# Fitting a nanobody to a lipocalin-like protein from Algoriphagus

This site posed a mixed chemical problem. Aromatic side chains offered greasy surfaces to cover, but acidic loops lay beside them, and exposed backbone called for precisely placed hydrogen bonds. A binder had to bury the first without stranding the polar groups around them.

The target was a lipocalin-like protein from Algoriphagus, possibly one domain of it: MRFIGIMILVLFVLSSCDREDDLPFELTAEGLVGTWEQYQYRGSTGIEKFETEYESTGKTITFFSDGEWESVDFFECDEGEYSVTDQILTMIFQCDDPVKTQLFRLKREKDQLIISPSCFEGCFYVFKKI

The starting binder was a 118-residue nanobody: QVQLQESGGGLVQPGGSLRLSCIASGRTFLIQDMGWFRQVPGKERTFVSGISAAIRLTYYVNSVKGRFTISRDRAKNTVYLQMNSLKPEDTAVYYCAAIVGPGFGTYWGQGTQVTVSS

The two are predicted to dock like this:
Amino acid sequence: MRFIGIMILVLFVLSSCDREDDLPFELTAEGLVGTWEQYQYRGSTGIEKFETEYESTGKTITFFSDGEWESVDFFECDEGEYSVTDQILTMIFQCDDPVKTQLFRLKREKDQLIISPSCFEGCFYVFKKI
Amino acid sequence: QVQLQESGGGLVQPGGSLRLSCIASGRTFLIQDMGWFRQVPGKERTFVSGISAAIRLTYYVNSVKGRFTISRDRAKNTVYLQMNSLKPEDTAVYYCAAIVGPGFGTYWGQGTQVTVSS
């Protein structure tokens, strides 16, 4: 009887180790907070695919907790406001008059954030948090 | 609603150059991507080149890479296709296209004829 109780307690503890919070980040405004560096592009022209070899690019996007963003060498406009709803990233670009609105699909592959603009043949930018 | 108008097509000899322009009007602040397609009579419309509205990204079908250059004037909502070293197989109607959010619909211009002939 005492050994059965201990075994049940041990199995319960082991089962508690399987949680979704082992994910490195969530695809929400809160989960995106931080600085992300691009080091892969995956694209297609409909007839063929490109794959770019993994490398550090120096191109970054920073998402702030106050709903602002900044970038280095990734966008033509380097600052604005963002939000995330249903894994769609909405970015408002504040360099222009009038401001422009861009929409991106978000995906996660392990510790990698994939940002996908709308392209005729598919475009995927792969980021890691730094 | 977005309207697209192409210009700059014409007749050129092999090895010549043309520059196509596409001006977008209407709800242009929702344009996500712009590009060029081409169509030979009796065949499907095929992709040529695209340019992102926000990202420093241009992309091309292999058959035009190194000969064609897509660019834009962000302030004028205008996209250009510089077509160099033109070949007879480049003969087609060229269509400007735009992807417009949030519905992600594709909008088309009326087309401009490019003819490469001796």

All structures and binding outcomes here were computed, and none came from an assay. Numbering runs sequentially along each chain rather than following an antibody scheme. Each mutant was compared with the reference, meaning the best design up to that point.

## A to V at position 97, I to L at position 99

In the binder's CDR3, A97 rested against target F120, and I99 against the target's S118–F120 loop. The mutant was predicted to bind worse, so the reference stayed.

Both new side chains kept those contacts, but CDR1 lost hydrogen bonds to the backbone of target T101 and L103. The altered shapes may have nudged the binder out of register.

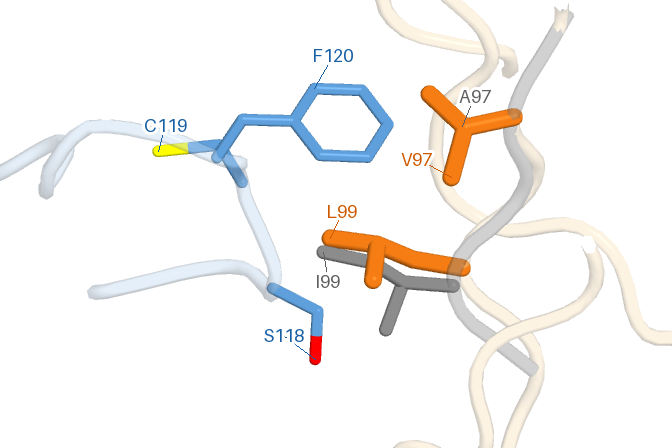
I to L at position 99 and A to V at position 97 beside target S118, C119 and F120, with old side chains gray, new ones orange and target residues blue. The close-ups each come from a single predicted structure, whose polar contacts are dashed; only those that persist from model to model count as bonds in the text.

## F to Y at position 29, Y to H at position 59

Binder F29, in CDR1, made a backbone hydrogen bond with target T101. Y59, in CDR2, lay against target C119 and C123 and bonded to the F120 backbone. In the prediction, this mutant performed on par with the reference and was not kept.

Y29 only grazed the target, while H59 found hydrogen bonds to target Y41 and Y125. These new partners may have offset the lost ones.

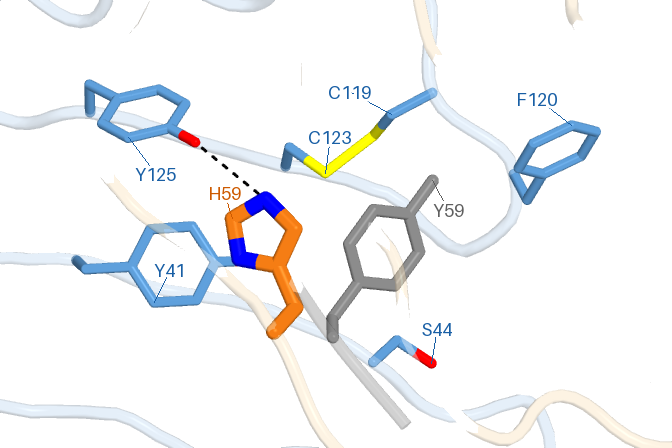
Y to H at position 59, with target Y41, C119, F120, C123 and Y125.

## D to E at position 33, F to G at position 104

Binder D33, in CDR1, touched target S118 and F120, and binder F104, in CDR3, touched target L103 and S118. Predicted binding came out about unchanged, and the reference stood.

The longer E33 hydrogen-bonded to the target's F120 backbone, while G104 made no steady contact. Either the ring was dispensable here or the glutamate compensated.

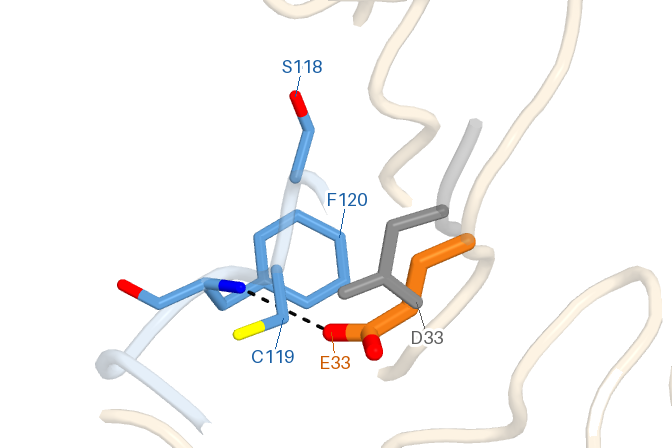
D to E at position 33, with target S118, C119 and F120.

## I to V at position 55, F to G at position 104

Binder I55, in CDR2, filled a hydrophobic patch formed by target F74, F75, F104, P117 and Y125. The binder's own F104 lay against target L103 and S118. These substitutions moved predicted binding essentially nowhere, and neither was retained.

V55 still reached target F74, F75 and Y125, and G104 again had no steady partner. The design apparently tolerated less bulk at both positions.

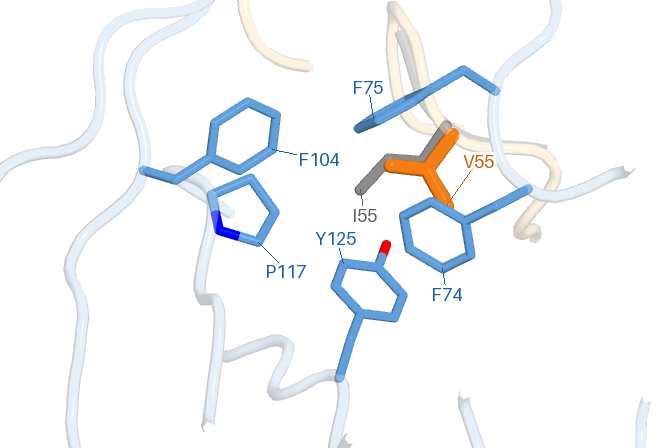
I to V at position 55, with target F74, F75, F104, P117 and Y125.

## D to N at position 33, G to Y at position 35

Binder D33 sat against target S118 and F120, and nearby G35 only brushed F120. With these substitutions, modelled binding weakened, and the mutant was dropped.

N33 bonded to the target's S118 backbone. Y35 both contacted and hydrogen-bonded to target F120, but the binder's framework F47 lost its hold on that residue. The added ring may have displaced a useful contact.

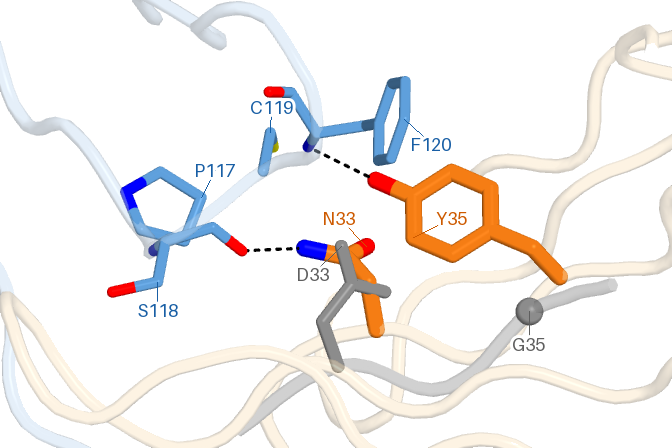
D to N at position 33 and G to Y at position 35, with target P117 through F120.

## I to V at position 55, R to K at position 56

Binder I55 occupied the hydrophobic patch, while R56 lay along target E76 and shared a backbone hydrogen bond with target F74. The mutant was predicted to bind far better and became the reference.

V55 kept target F74, F75 and Y125, and K56 formed a salt bridge with target D73. Binder D33 also gained a bond to the target's F120 backbone. Valine had brought no gain alongside G104, so lysine's charge pairing was the likelier cause, though it was never tested alone.

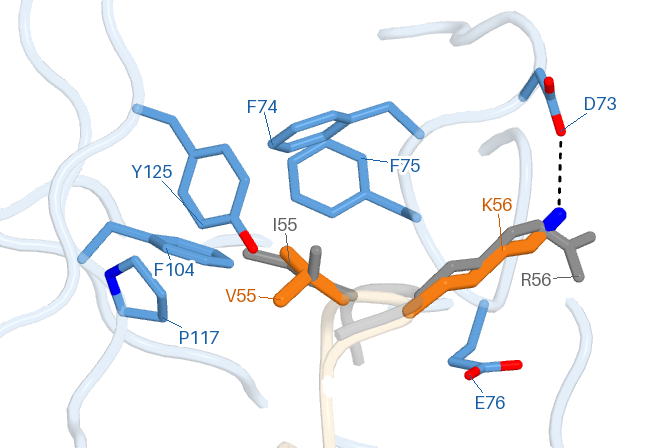
I to V at position 55 and R to K at position 56, with target D73 through E76 and Y125.

## I to L at position 31, F to P at position 104

The backbone of binder I31, in CDR1, bonded to target Q102, and binder F104 now touched target L103, R105 and S118. This mutant performed far worse than the reference in the prediction and was discarded.

L31 kept its bond, but P104 had no steady contact, and binder D33 lost its bond to target F120. Since glycine had been tolerated at 104 earlier, proline's rigid backbone or leucine's different branching may have mattered more than the missing ring.

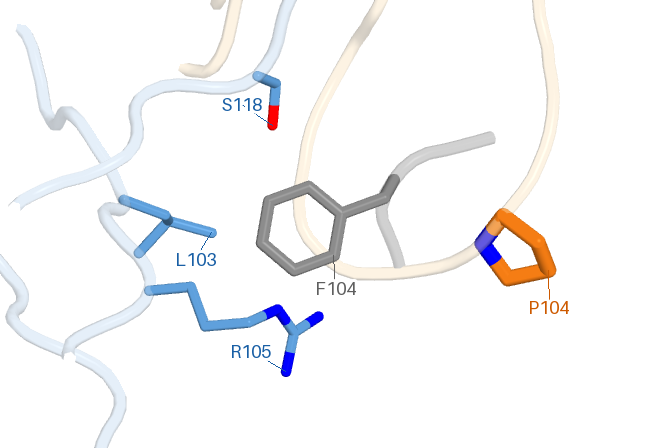
F to P at position 104, with target L103, R105 and S118.

## M to V at position 34, A to Y at position 98

Binder M34 in CDR1 and A98 in CDR3 each made only glancing contact with target F120. Predicted binding was sharply reduced, leaving the reference in place.

The replacements were equally peripheral, so their contacts did not explain the loss. These positions usually face into a nanobody's core, where a large tyrosine could disturb the support for the loops.

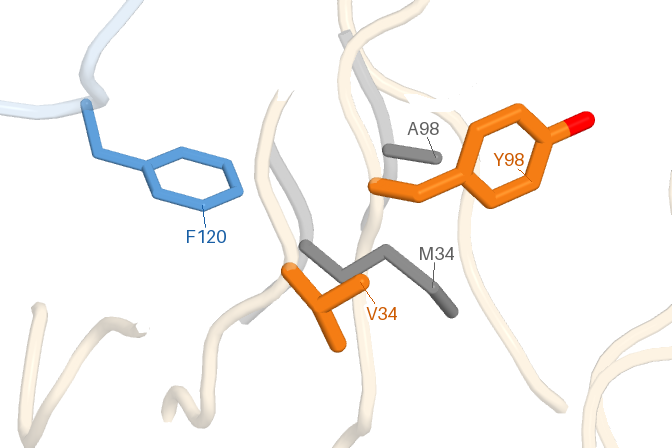
M to V at position 34 and A to Y at position 98, with target F120.

## I to M at position 99, F to L at position 104

Binder I99 lined the target's S118–F120 loop, and binder F104 met target L103, R105 and S118. The pair pushed predicted binding steeply downward and was not kept.

M99 held the same partners, L104 held none steadily, and CDR1 lost contacts with target T101. As in the first mutant, replacing isoleucine coincided with slippage along that strand, hinting that its shape mattered.

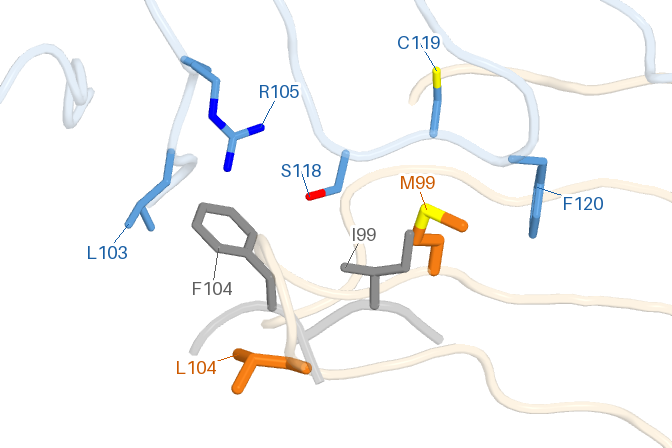
I to M at position 99 and F to L at position 104, with target L103, R105 and S118 through F120.

## A to R at position 53, G to R at position 101

Binder A53, in CDR2, skimmed target E76 and Q102, while G101, in CDR3, skimmed target L103. With both arginines, modelled binding weakened greatly, and the reference stayed.

The mutant could not be placed reliably on the target, so its contacts were unknown. Long, charged side chains may not have fitted where such small residues had been.

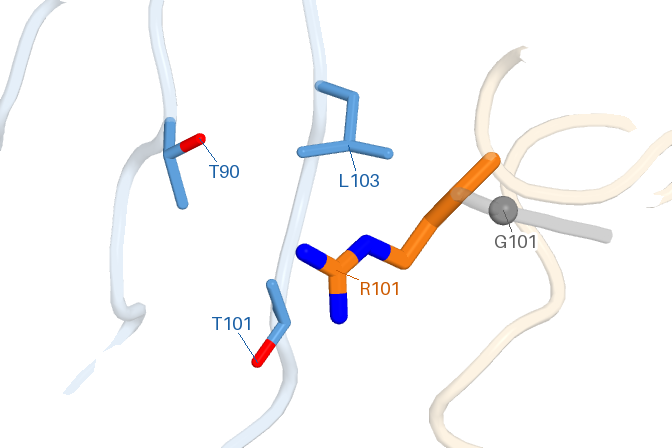
G to R at position 101, laid onto the earlier design's pose, with target T90, T101 and L103.

## F to S at position 29, S to N at position 52

Binder F29 held target T101 through its backbone, and S52, in CDR2, lightly touched target P117. The mutant was predicted to bind better and became the reference.

S29 preserved the backbone bond and settled against target K100, suggesting that the ring was unnecessary. N52 hydrogen-bonded to the target's S118 backbone, plausibly because its amide reached farther than serine's hydroxyl. Either substitution could have driven the gain.

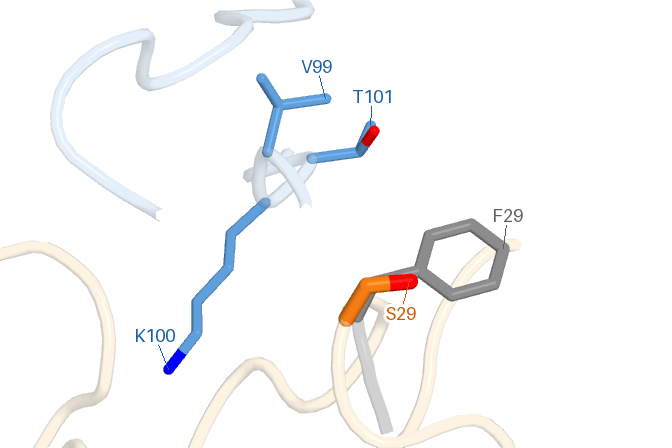
F to S at position 29, with target V99, K100 and T101.

## D to A at position 33, F to L at position 104

Binder D33 now lay along target S118 through F120 and bonded to the F120 backbone. Binder F104 touched target L103 and S118. The mutant's predicted performance fell far below the reference, and it was set aside.

A33 scarcely reached the loop and had no side-chain group for hydrogen bonding, a likely cost. L104 again lacked steady contact, so it may have shared the blame.

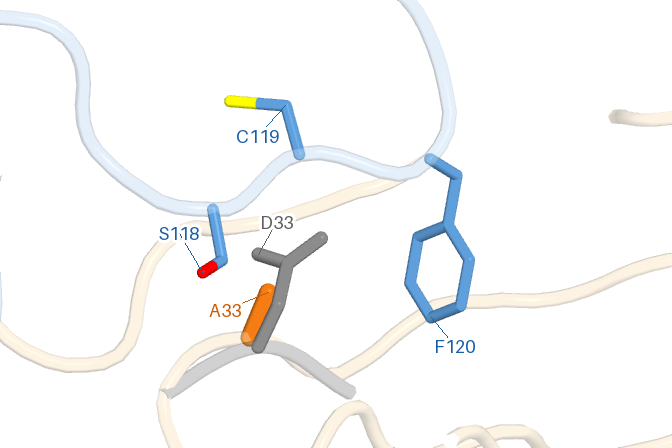
D to A at position 33, with target S118, C119 and F120.

## L to G at position 30, K to G at position 56

Binder L30, in CDR1, leaned on target T101. K56 paired with target D73, bonded to the F74 backbone and lay along F75 and E76. Predicted binding was greatly reduced, and the reference stood.

The glycines only grazed target T101 and E76, respectively. Losing the salt bridge and side-chain packing probably hurt, and the loops may also have become floppier.

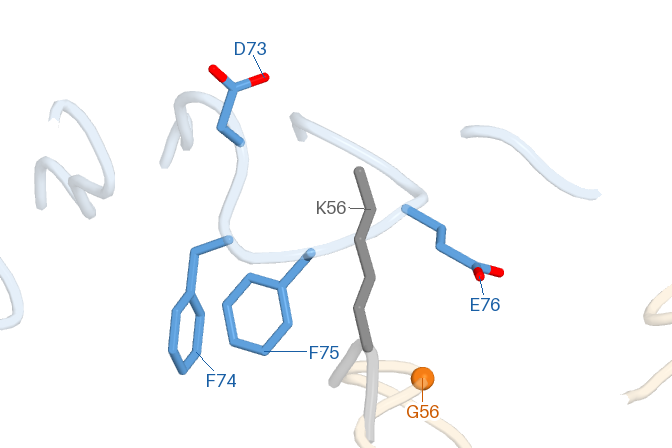
K to G at position 56, with target D73, F74, F75 and E76.

## A to G at position 54, G to A at position 101

Binder A54, in CDR2, shared a backbone bond with target E76 and touched target F93, Q102 and F104. Binder G101 hardly reached target L103. These substitutions pushed predicted binding upward, making this mutant the reference.

G54 kept the E76 bond and added a backbone bond to target Q102, while neighboring V55 now reached target F104 and P117. A101 rested against target L103. Removing one methyl may have let CDR2 sit deeper, while adding another may have filled a small gap.

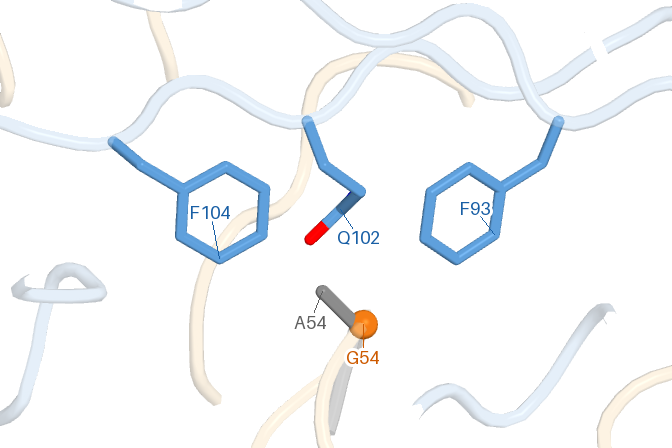
A to G at position 54, with target F93, Q102 and F104.

## G to S at position 54, I to L at position 99

Binder G54 bonded through its backbone to target E76 and Q102, and I99 lined the target's S118–F120 loop. With these substitutions, modelled binding weakened, so the reference was retained.

S54 touched target F93 and hydrogen-bonded to Q102, but binder V55 lost target F104, consistent with a side chain at 54 propping the loop up. L99 kept its partners, yet had now appeared twice in mutants predicted to be weaker.

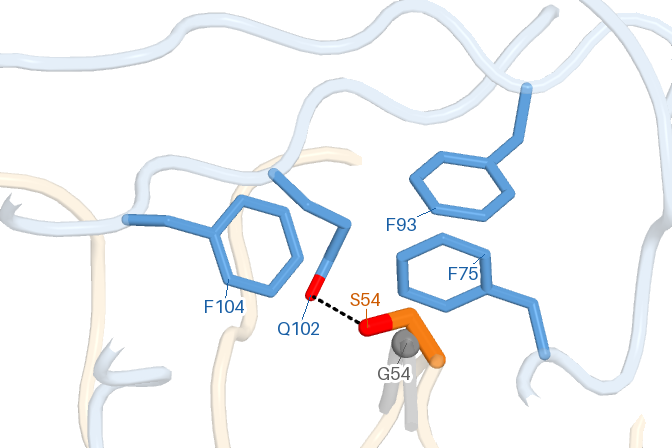
G to S at position 54, with target F75, F93, Q102 and F104.

## What this target wants from a binder

The best design carried S29, N52, G54, V55, K56 and A101. It had a confidently modelled interface and was predicted to bind far better than the start.

Its sequence was: QVQLQESGGGLVQPGGSLRLSCIASGRTSLIQDMGWFRQVPGKERTFVSGINAGVKLTYYVNSVKGRFTISRDRAKNTVYLQMNSLKPEDTAVYYCAAIVAPGFGTYWGQGTQVTVSS

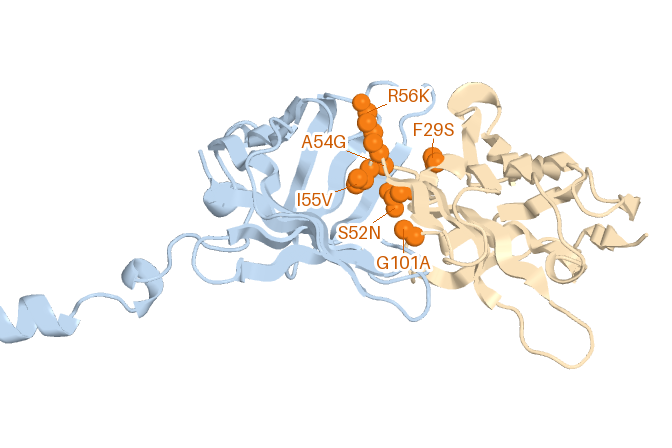
The final complex, with the target pale blue, the binder pale orange and side chains that differ from the start as orange spheres.

The predictions favored a close-fitting CDR2: glycine at 54, a compact hydrophobic residue at 55 for the aromatic patch, and lysine at 56 for target D73. Binder residues 29 to 32 followed the target's T101–L103 strand, largely through hydrogen bonds involving backbone, with serine sufficient at 29. Framework R72 and R74 paired with target E76 and D96.

Around the target's S118–F120 loop, the predictions favored an acidic side chain at 33, asparagine at 52 and isoleucine at 99, with binder F37, F47 and A97 covering target F120. Alanine at 101 suited target L103.

They argued against bulky residues at binder positions 35, 53, 98 and 101, against stripping the side chains from 30, 33 and 56, and against leucine or proline at 104, although glycine was tolerated there early on. Because substitutions always came in pairs, each single-position preference remains an inference.